# Mutations at the interface between an antibody Fv and phosphoribosylglycinamide formyltransferase 1

The surface covered by the binder combined an acidic loop with a largely hydrophobic patch built from helices and strands. It belonged to phosphoribosylglycinamide formyltransferase 1 from a Pyrinomonadaceae bacterium, of which the sequence below may be a single domain.

Target sequence: MRIIKKPLLDAFAGRIINIHPALLPSFPGLNVQKKALEWGVKFSGCTVHFVDDTVDGGPIIVQAAVPVLDDDTPEKLAERILKEEWRIYTEAINLVLSGKYKIDGRRVIRTDG

Starting Fv: VH: QVQLVQSGAEVKKPGSSVKVSCKASGYTFTRFFMHWVRQAPGQGLEWMGWIKPYDDKTQYNEKFKGRVTITADKSTSTAYMELSSLRSEDTAVYYCARWTISALYWGQGTTVTVSS VL: DIQMTQSPSSLSASVGDRVTITCKASQNIFLGLAWYQQKPGKAPKSLISSLALLQSGVPSRFSGSGSGTDFTLTISSLQPEDFATYFCQQRFSNARTFGQGTKVEIK

The two are predicted to dock like this:
Amino acid sequence: MRIIKKPLLDAFAGRIINIHPALLPSFPGLNVQKKALEWGVKFSGCTVHFVDDTVDGGPIIVQAAVPVLDDDTPEKLAERILKEEWRIYTEAINLVLSGKYKIDGRRVIRTDG
Amino acid sequence: QVQLVQSGAEVKKPGSSVKVSCKASGYTFTRFFMHWVRQAPGQGLEWMGWIKPYDDKTQYNEKFKGRVTITADKSTSTAYMELSSLRSEDTAVYYCARWTISALYWGQGTTVTVSS
Amino acid sequence: DIQMTQSPSSLSASVGDRVTITCKASQNIFLGLAWYQQKPGKAPKSLISSLALLQSGVPSRFSGSGSGTDFTLTISSLQPEDFATYFCQQRFSNARTFGQGTKVEIK
């Protein structure tokens, strides 16, 4: 896995791809961790998707599931998810830079073997 | 089928305003940005702005200096672009467009002619 | 705003020719450039999305390359239906600015 420096991550964020701290399409928008805990989900996570001119965001590139623990607060859940955010954000940037994928409607299909 | 159907051609005098409509069908209108683009005769494409019909947020090209207003009517699935203080250089074909990474739809275009 | 400069502004070519069109951005836009084809009296048609991805139904003779500030659209073997005007567009910033266009004419 290539190490991606912060300036490259910042240039991509919100312009080409975006990361959201939920398993989209669940819990779009703000206050995601509070909403997830209030709904009582047993798994949450994070989603990296293309930036698209849609309210819901463009096609999903990669997701990571993160367990919700019985003693979670929004802050504890967010911290656990954040670790996975860095991992899958790096993975998504490397995939996009490689060009080894195709897009079929909303589906991102990897072609990197 | 996604369709974007625009209002008809207009002839306007300098200093007046024009409001072009774009009626959308075949998709959930509120879930997609609507863009407006114009093209003067023999010229390239010029982006004017977008609206999110869901919450009416907009962003405009600074070139138009507050002369452009983009609105949406969710009940009729119709977007509008109004350009005020018209000048002869505003003569162009005006397009609405719905853009995604996988699909691009344009309206048929609306010719606006500004002449005395 | 990010300025997009295309070259050439026009070119004449024959069926079967390899055609290249370049687009230069005033700042680094990474992979955020799209290519469009426009025929007279018609709305533009997308050829290559931002990220250099060929759109569905677009012939494989079209390809996009480049990153950063310098980008190229290539038509490997020009066909009669390819005589049109071609535009680049940056999609890196919200402004979505276009190049001025390149007209491809029959020789």

Residues were numbered sequentially along each chain, without an antibody numbering scheme. Binder residues carry the label VH or VL, and unlabelled residues belong to the target. Every structure and binding outcome described here was predicted by computation, and none was measured.

In the starting model, VH lay along the acidic loop from D52 to D56, with CDR-H1 forming backbone hydrogen bonds to D53 and V55. D53 also received a hydrogen bond from VH H35 and salt bridges from VL R91 and VL R96. VL covered the hydrophobic patch around F12, I16, F50, V96 and I103. In each round, a script mutated the best design so far, termed the parent.

## Round 1: R to M at VH position 31

VH R31 in CDR-H1 packed against V55, shared a backbone hydrogen bond with it and formed a salt bridge with D56. Methionine was predicted to be tolerated, with no clear gain, so the parent was kept. The salt bridge disappeared, but the V55 contacts survived and VH K52 also came to rest on V55. The charge pair therefore seemed dispensable.

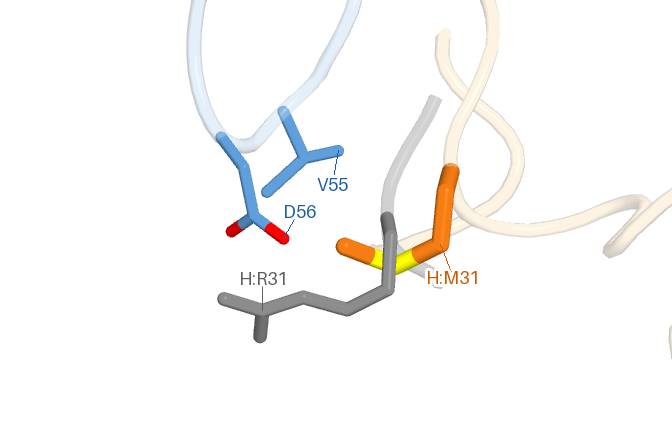
R to M at VH position 31 beside V55 and D56, with the old side chain in gray, the new one in orange and target residues in blue. These views use one predicted model apiece and draw its polar contacts as dashes; the discussion ignores those that don't recur across predictions.

## Round 2: L to Q at VL position 51 and R to L at VL position 91

VL L51 in CDR-L2 lay against F50, and VL R91 in CDR-L3 paired with D53. Together the mutations were predicted to be damaging, and they were discarded. The variant could not be placed reliably on the target. Removing a positive charge beside D53 or bringing a polar amide near F50 could each have been responsible.

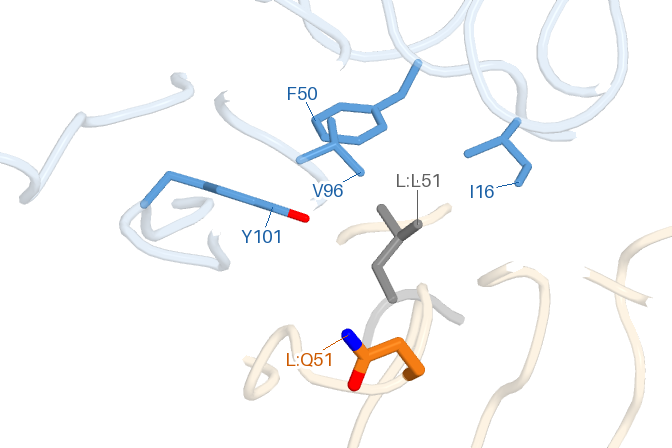
L to Q at VL position 51, with I16, F50, V96 and Y101.

## Round 3: I to K at VH position 101 and R to Y at VL position 96

VH I101 in CDR-H3 sat among F50, P59 and I103, its backbone hydrogen-bonded to D52, while VL R96 formed a salt bridge with D53. This pair was predicted to be severely damaging, and the parent stood. No dependable binding geometry emerged. Plausibly, lysine was ill suited to a nonpolar site, tyrosine left D53 short of a countercharge, or both.

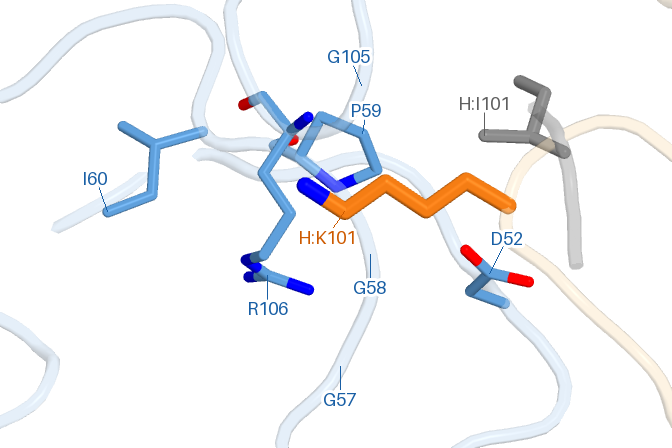
I to K at VH position 101 near D52, P59 and R106, with the variant laid onto the parent's pose.

## Round 4: L to I at VL position 31 and S to T at VL position 50

VL L31 in CDR-L1 touched V96 and L97, whereas VL S50 in CDR-L2 had no consistent partner. The combination was predicted to be advantageous and became the parent. VL I31 now met I16 and V96, and VL T50 still made no stable contact. Branching closer to the backbone may have fitted the hydrophobic patch better, although neither mutation was tested alone.

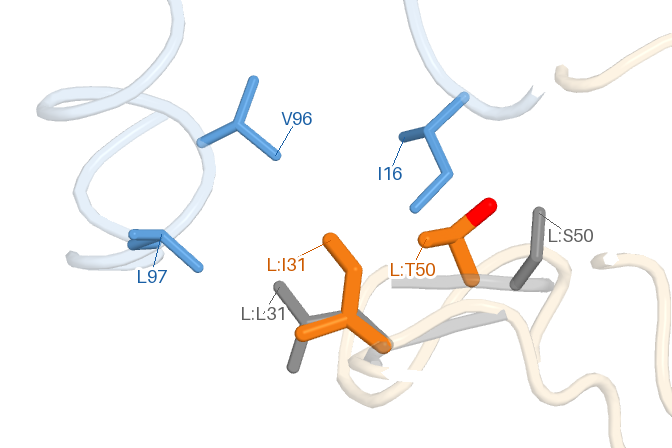
L to I at VL position 31 and S to T at VL position 50, with I16, V96 and L97.

## Round 5: R to N at VH position 31 and F to R at VL position 30

VH R31 engaged V55 and D56, and VL F30 in CDR-L1 covered the helical residues L8, A11 and F12. The predicted effect was strongly damaging, so neither mutation was retained. The model gave no trustworthy pose. Since VH position 31 had already tolerated losing its charge, arginine against a nonpolar helix face was the likelier cause, though asparagine could not be cleared.

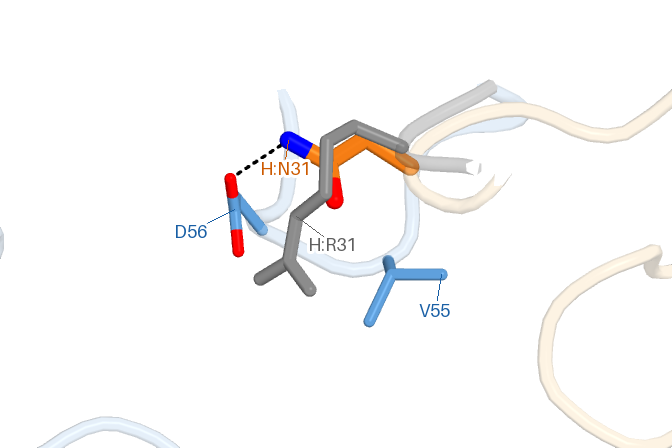
R to N at VH position 31, with V55 and D56.

## Round 6: Y to N at VH position 54

VH Y54 in CDR-H2 leaned on V55. Asparagine was predicted to be tolerated, and the parent remained in place. The smaller residue still reached V55, although packing was lost between VH R31 and V55 and between VH T100 and D52. An aromatic ring was apparently unnecessary here.

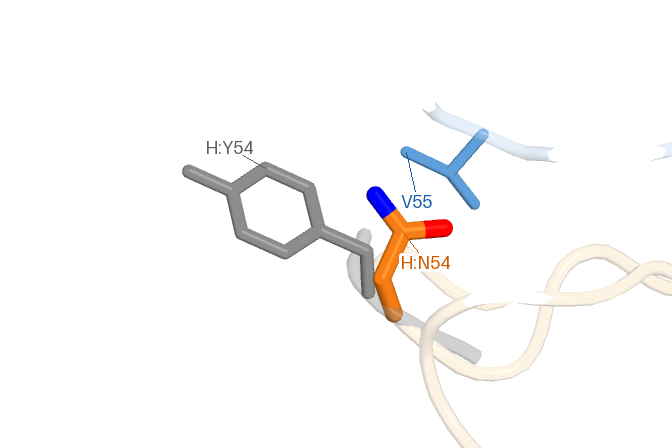
Y to N at VH position 54, beside V55.

## Round 7: F to Y at VH position 33 and S to L at VH position 102

VH F33 packed against D53 and T54 and shared a backbone hydrogen bond with D53. VH S102 in CDR-H3 touched G105 and hydrogen-bonded to its backbone. Changing both was predicted to be highly damaging, and the variant was dropped. With no reliable complex to inspect, the cause stayed uncertain. Either larger side chain might have crowded a close approach, and leucine lacked serine's hydrogen-bonding hydroxyl.

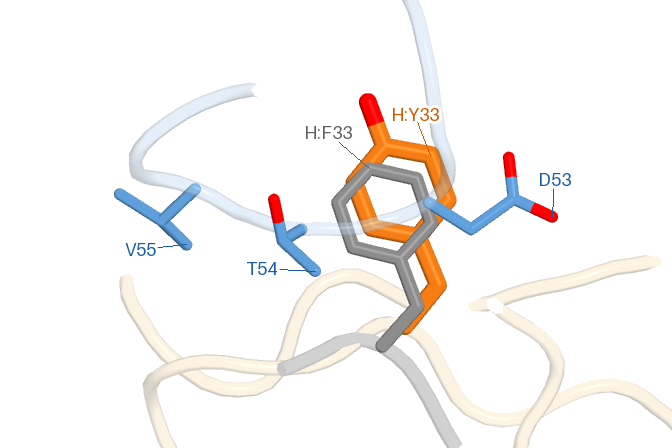
F to Y at VH position 33, with D53, T54 and V55.

## Round 8: F to L at VL position 30 and F to K at VL position 92

VL F30 rested on L8, A11 and F12, and VL F92 in CDR-L3 on R15 and I16. The mutations were predicted to be tolerated but did not displace the parent. VL L30 contacted A11, F12 and I16, while VL K92 kept only R15. Leucine probably preserved the nonpolar cover that arginine could not have supplied in round 5.

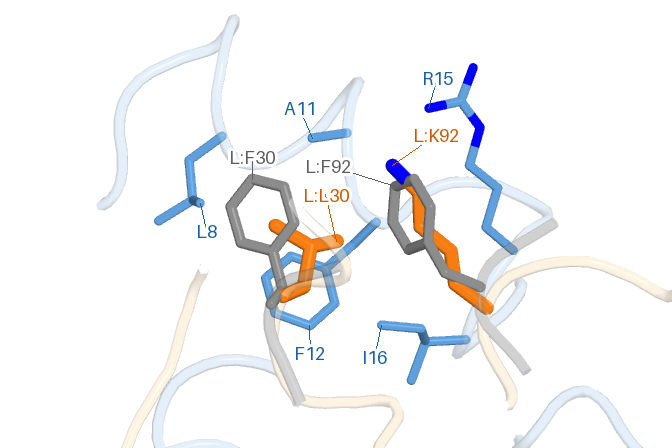
F to L at VL position 30 and F to K at VL position 92, with L8, A11, F12, R15 and I16.

## Round 9: R to K at VH position 31, Y to S at VH position 54 and L to Y at VL position 51

VH R31 and VH Y54 both touched V55, the arginine also pairing with D56. VL L51 had no steady contact in this parent. The set was predicted to be tolerated, without clear benefit, and was not carried forward. VH K31 kept the backbone hydrogen bond and salt bridge, VH S54 only grazed V55, and VL Y51 brushed V96 and L97. VH S102 stopped packing against G105. Side-chain packing around V55 again appeared to matter little.

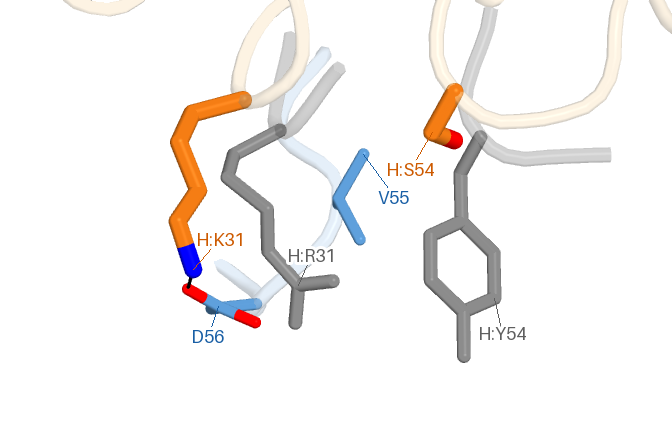
R to K at VH position 31 and Y to S at VH position 54, with V55 and D56.

## Round 10: P to V at VH position 53, T to D at VH position 100 and I to L at VH position 101

VH P53 had no stable contact, VH T100 lay against D52, and VH I101 touched F50 and D52, with a backbone hydrogen bond to the latter. The trio was predicted to be severely damaging and was set aside. Its placement on the target was unresolved. Repulsion between the new aspartate and D52 was plausible, but losing the proline or reshaping VH position 101 could also have disturbed the loops.

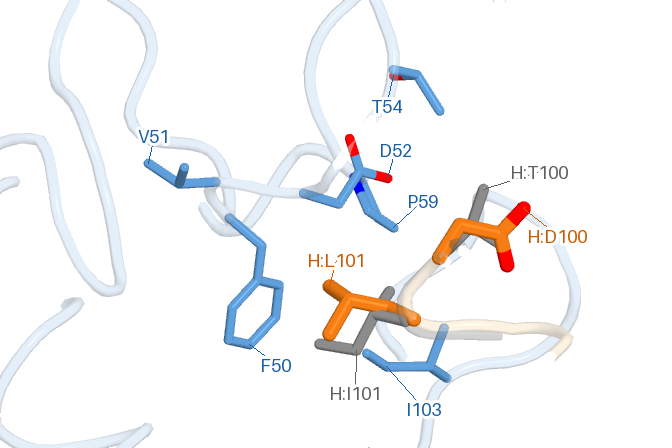
T to D at VH position 100 and I to L at VH position 101, with F50, D52, P59 and I103.

## Round 11: L to Y at VL position 51, L to V at VL position 53 and F to Y at VL position 92

VL L51 lacked a regular partner, VL L53 contacted K102 and I103, and VL F92 lay on R15 and I16. Predicted to be advantageous, this variant became the parent. VL Y92 kept that packing and added a hydrogen bond to the A11 backbone. VL V53 retained I103, and VL Y51 skimmed Y101. The new hydrogen bond offered the simplest explanation, although the contributions were not separated.

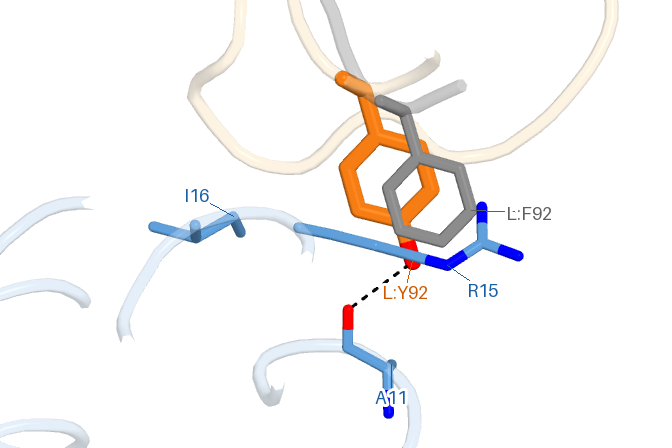
F to Y at VL position 92, with A11, R15 and I16.

## Round 12: F to M at VH position 33 and Y to L at VL position 51

VH F33 covered D53 and T54, while VL Y51 made only glancing contact with Y101. The pair was predicted to be strongly damaging, leaving the parent unchanged. VH M33 kept its D53 contacts but lost T54, and VL L51 touched nothing consistently. VL V53 gained Y101, but VH R31 no longer packed against V55, and D52 lost its hydrogen bond to VH I101 and its salt bridge to VL R91. Because earlier parents had carried VL L51, suspicion fell mainly on the loss of the phenylalanine, which may have braced the acidic loop.

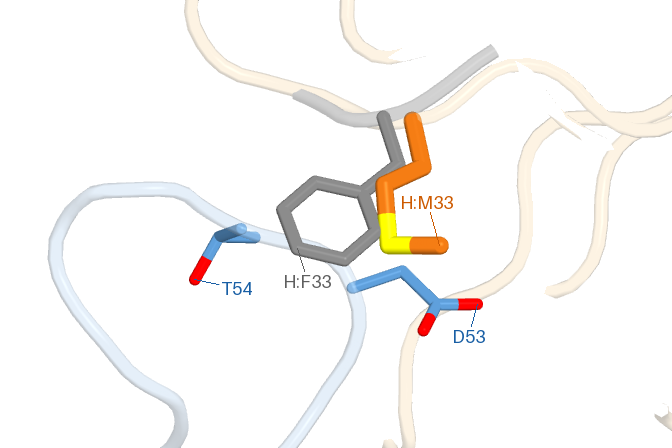
F to M at VH position 33, with D53 and T54.

## Round 13: W to L at VH position 99

VH W99 in CDR-H3 scarcely reached D52 and D53. Leucine was predicted to be advantageous and was carried forward. Its contacts were just as marginal and did not explain the gain. Elsewhere, VL I31 gained F12 and L97, VL T50 gained F50, and VL F30 lost I16. The smaller side chain may have let VL settle more closely onto the hydrophobic patch.

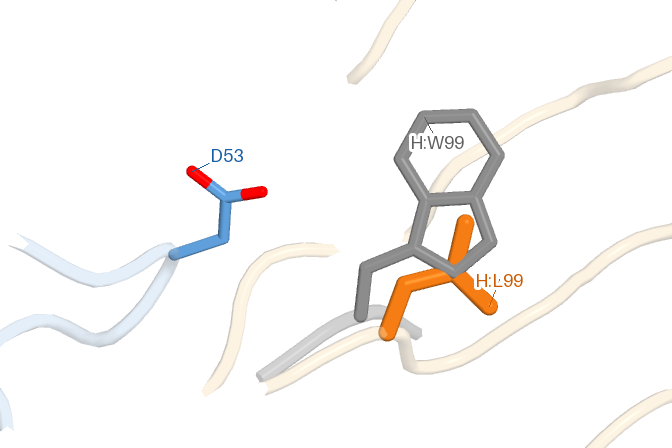
W to L at VH position 99, beside D53.

## Round 14: I to Y at VL position 31 and R to K at VL position 96

VL I31 nestled against F12, I16 and L97, and VL R96 paired with D53. These mutations were predicted to be damaging and were not adopted. VL K96 lost the salt bridge, while VL Y31 shifted to V96 and hydrogen-bonded to the L97 backbone. VL T50 lost its packing with F50 and I103 and a hydrogen bond to Y101, although VL F30 gained I16 and VL Y51 gained I16 and F50. Tyrosine's bulk and lysine's shorter reach were both possible causes.

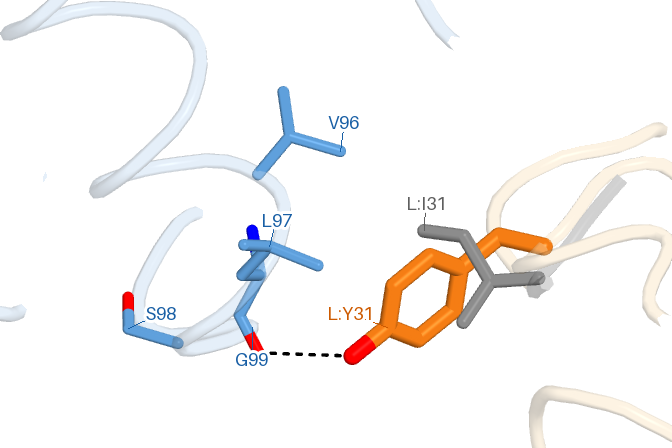
I to Y at VL position 31 near V96, L97, S98 and G99, with the parent laid onto the variant's pose.

## Round 15: Y to E at VL position 92

VL Y92 packed against A11, R15 and I16 and hydrogen-bonded to the A11 backbone. Glutamate was predicted to be damaging, so tyrosine stayed. VL E92 kept I16 and formed a salt bridge with R15, but lost A11. VL Y51 and VL V53 gained contacts, while VH I101, VL I31 and VL T50 lost some packing. The charge pair seemingly could not repay these losses. Lysine had been tolerated here in round 8, but against a parent without the A11 hydrogen bond.

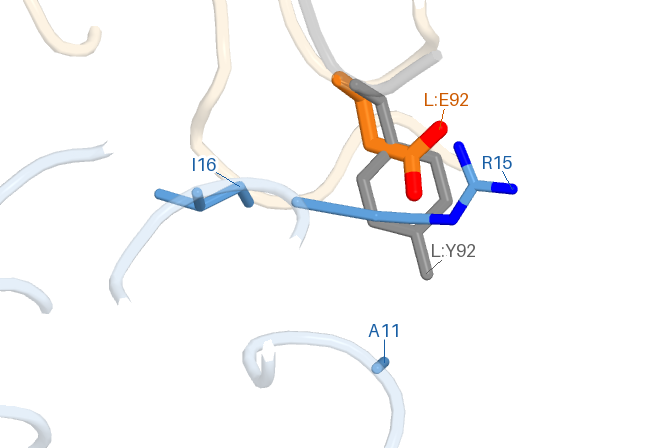
Y to E at VL position 92, with A11, R15 and I16.

## The resulting design

The best design came from round 13 and was predicted to be far better than the start. It carried W to L at position 99 in VH. In VL it carried L to I at position 31, S to T at position 50, L to Y at position 51, L to V at position 53 and F to Y at position 92. Its interface was modelled with confidence.

Final Fv: VH: QVQLVQSGAEVKKPGSSVKVSCKASGYTFTRFFMHWVRQAPGQGLEWMGWIKPYDDKTQYNEKFKGRVTITADKSTSTAYMELSSLRSEDTAVYYCARLTISALYWGQGTTVTVSS VL: DIQMTQSPSSLSASVGDRVTITCKASQNIFIGLAWYQQKPGKAPKSLISTYAVLQSGVPSRFSGSGSGTDFTLTISSLQPEDFATYFCQQRYSNARTFGQGTKVEIK

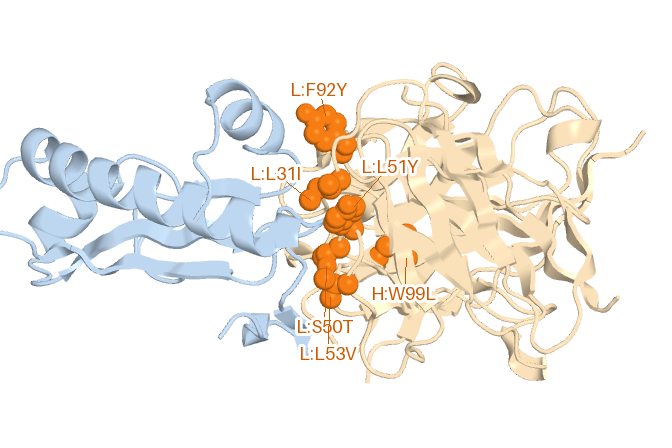
The whole final complex, with the target in pale blue, the binder in pale orange and side chains that differ from the start as orange spheres.

## What the target asked of a binder

At the acidic loop, the predictions favored backbone pairing by CDR-H1, phenylalanine at VH position 33 and arginines at VL positions 91 and 96. In CDR-H3 they favored leucine over tryptophan at VH position 99, with VH T100, VH I101 and VH S102 left intact. Apart from the leucine, these side-chain preferences were inferred from combined mutations. VH positions 31 and 54 were more permissive.

On the hydrophobic patch, the predictions favored phenylalanine or leucine at VL position 30, isoleucine at VL position 31 together with threonine at VL position 50, and a tyrosine reaching the A11 backbone from VL position 92, accompanied by VL Y51 and VL V53. They disfavored variants that placed charges against nonpolar surface, removed the arginines around D53, added an acid beside D52, or enlarged closely fitted side chains.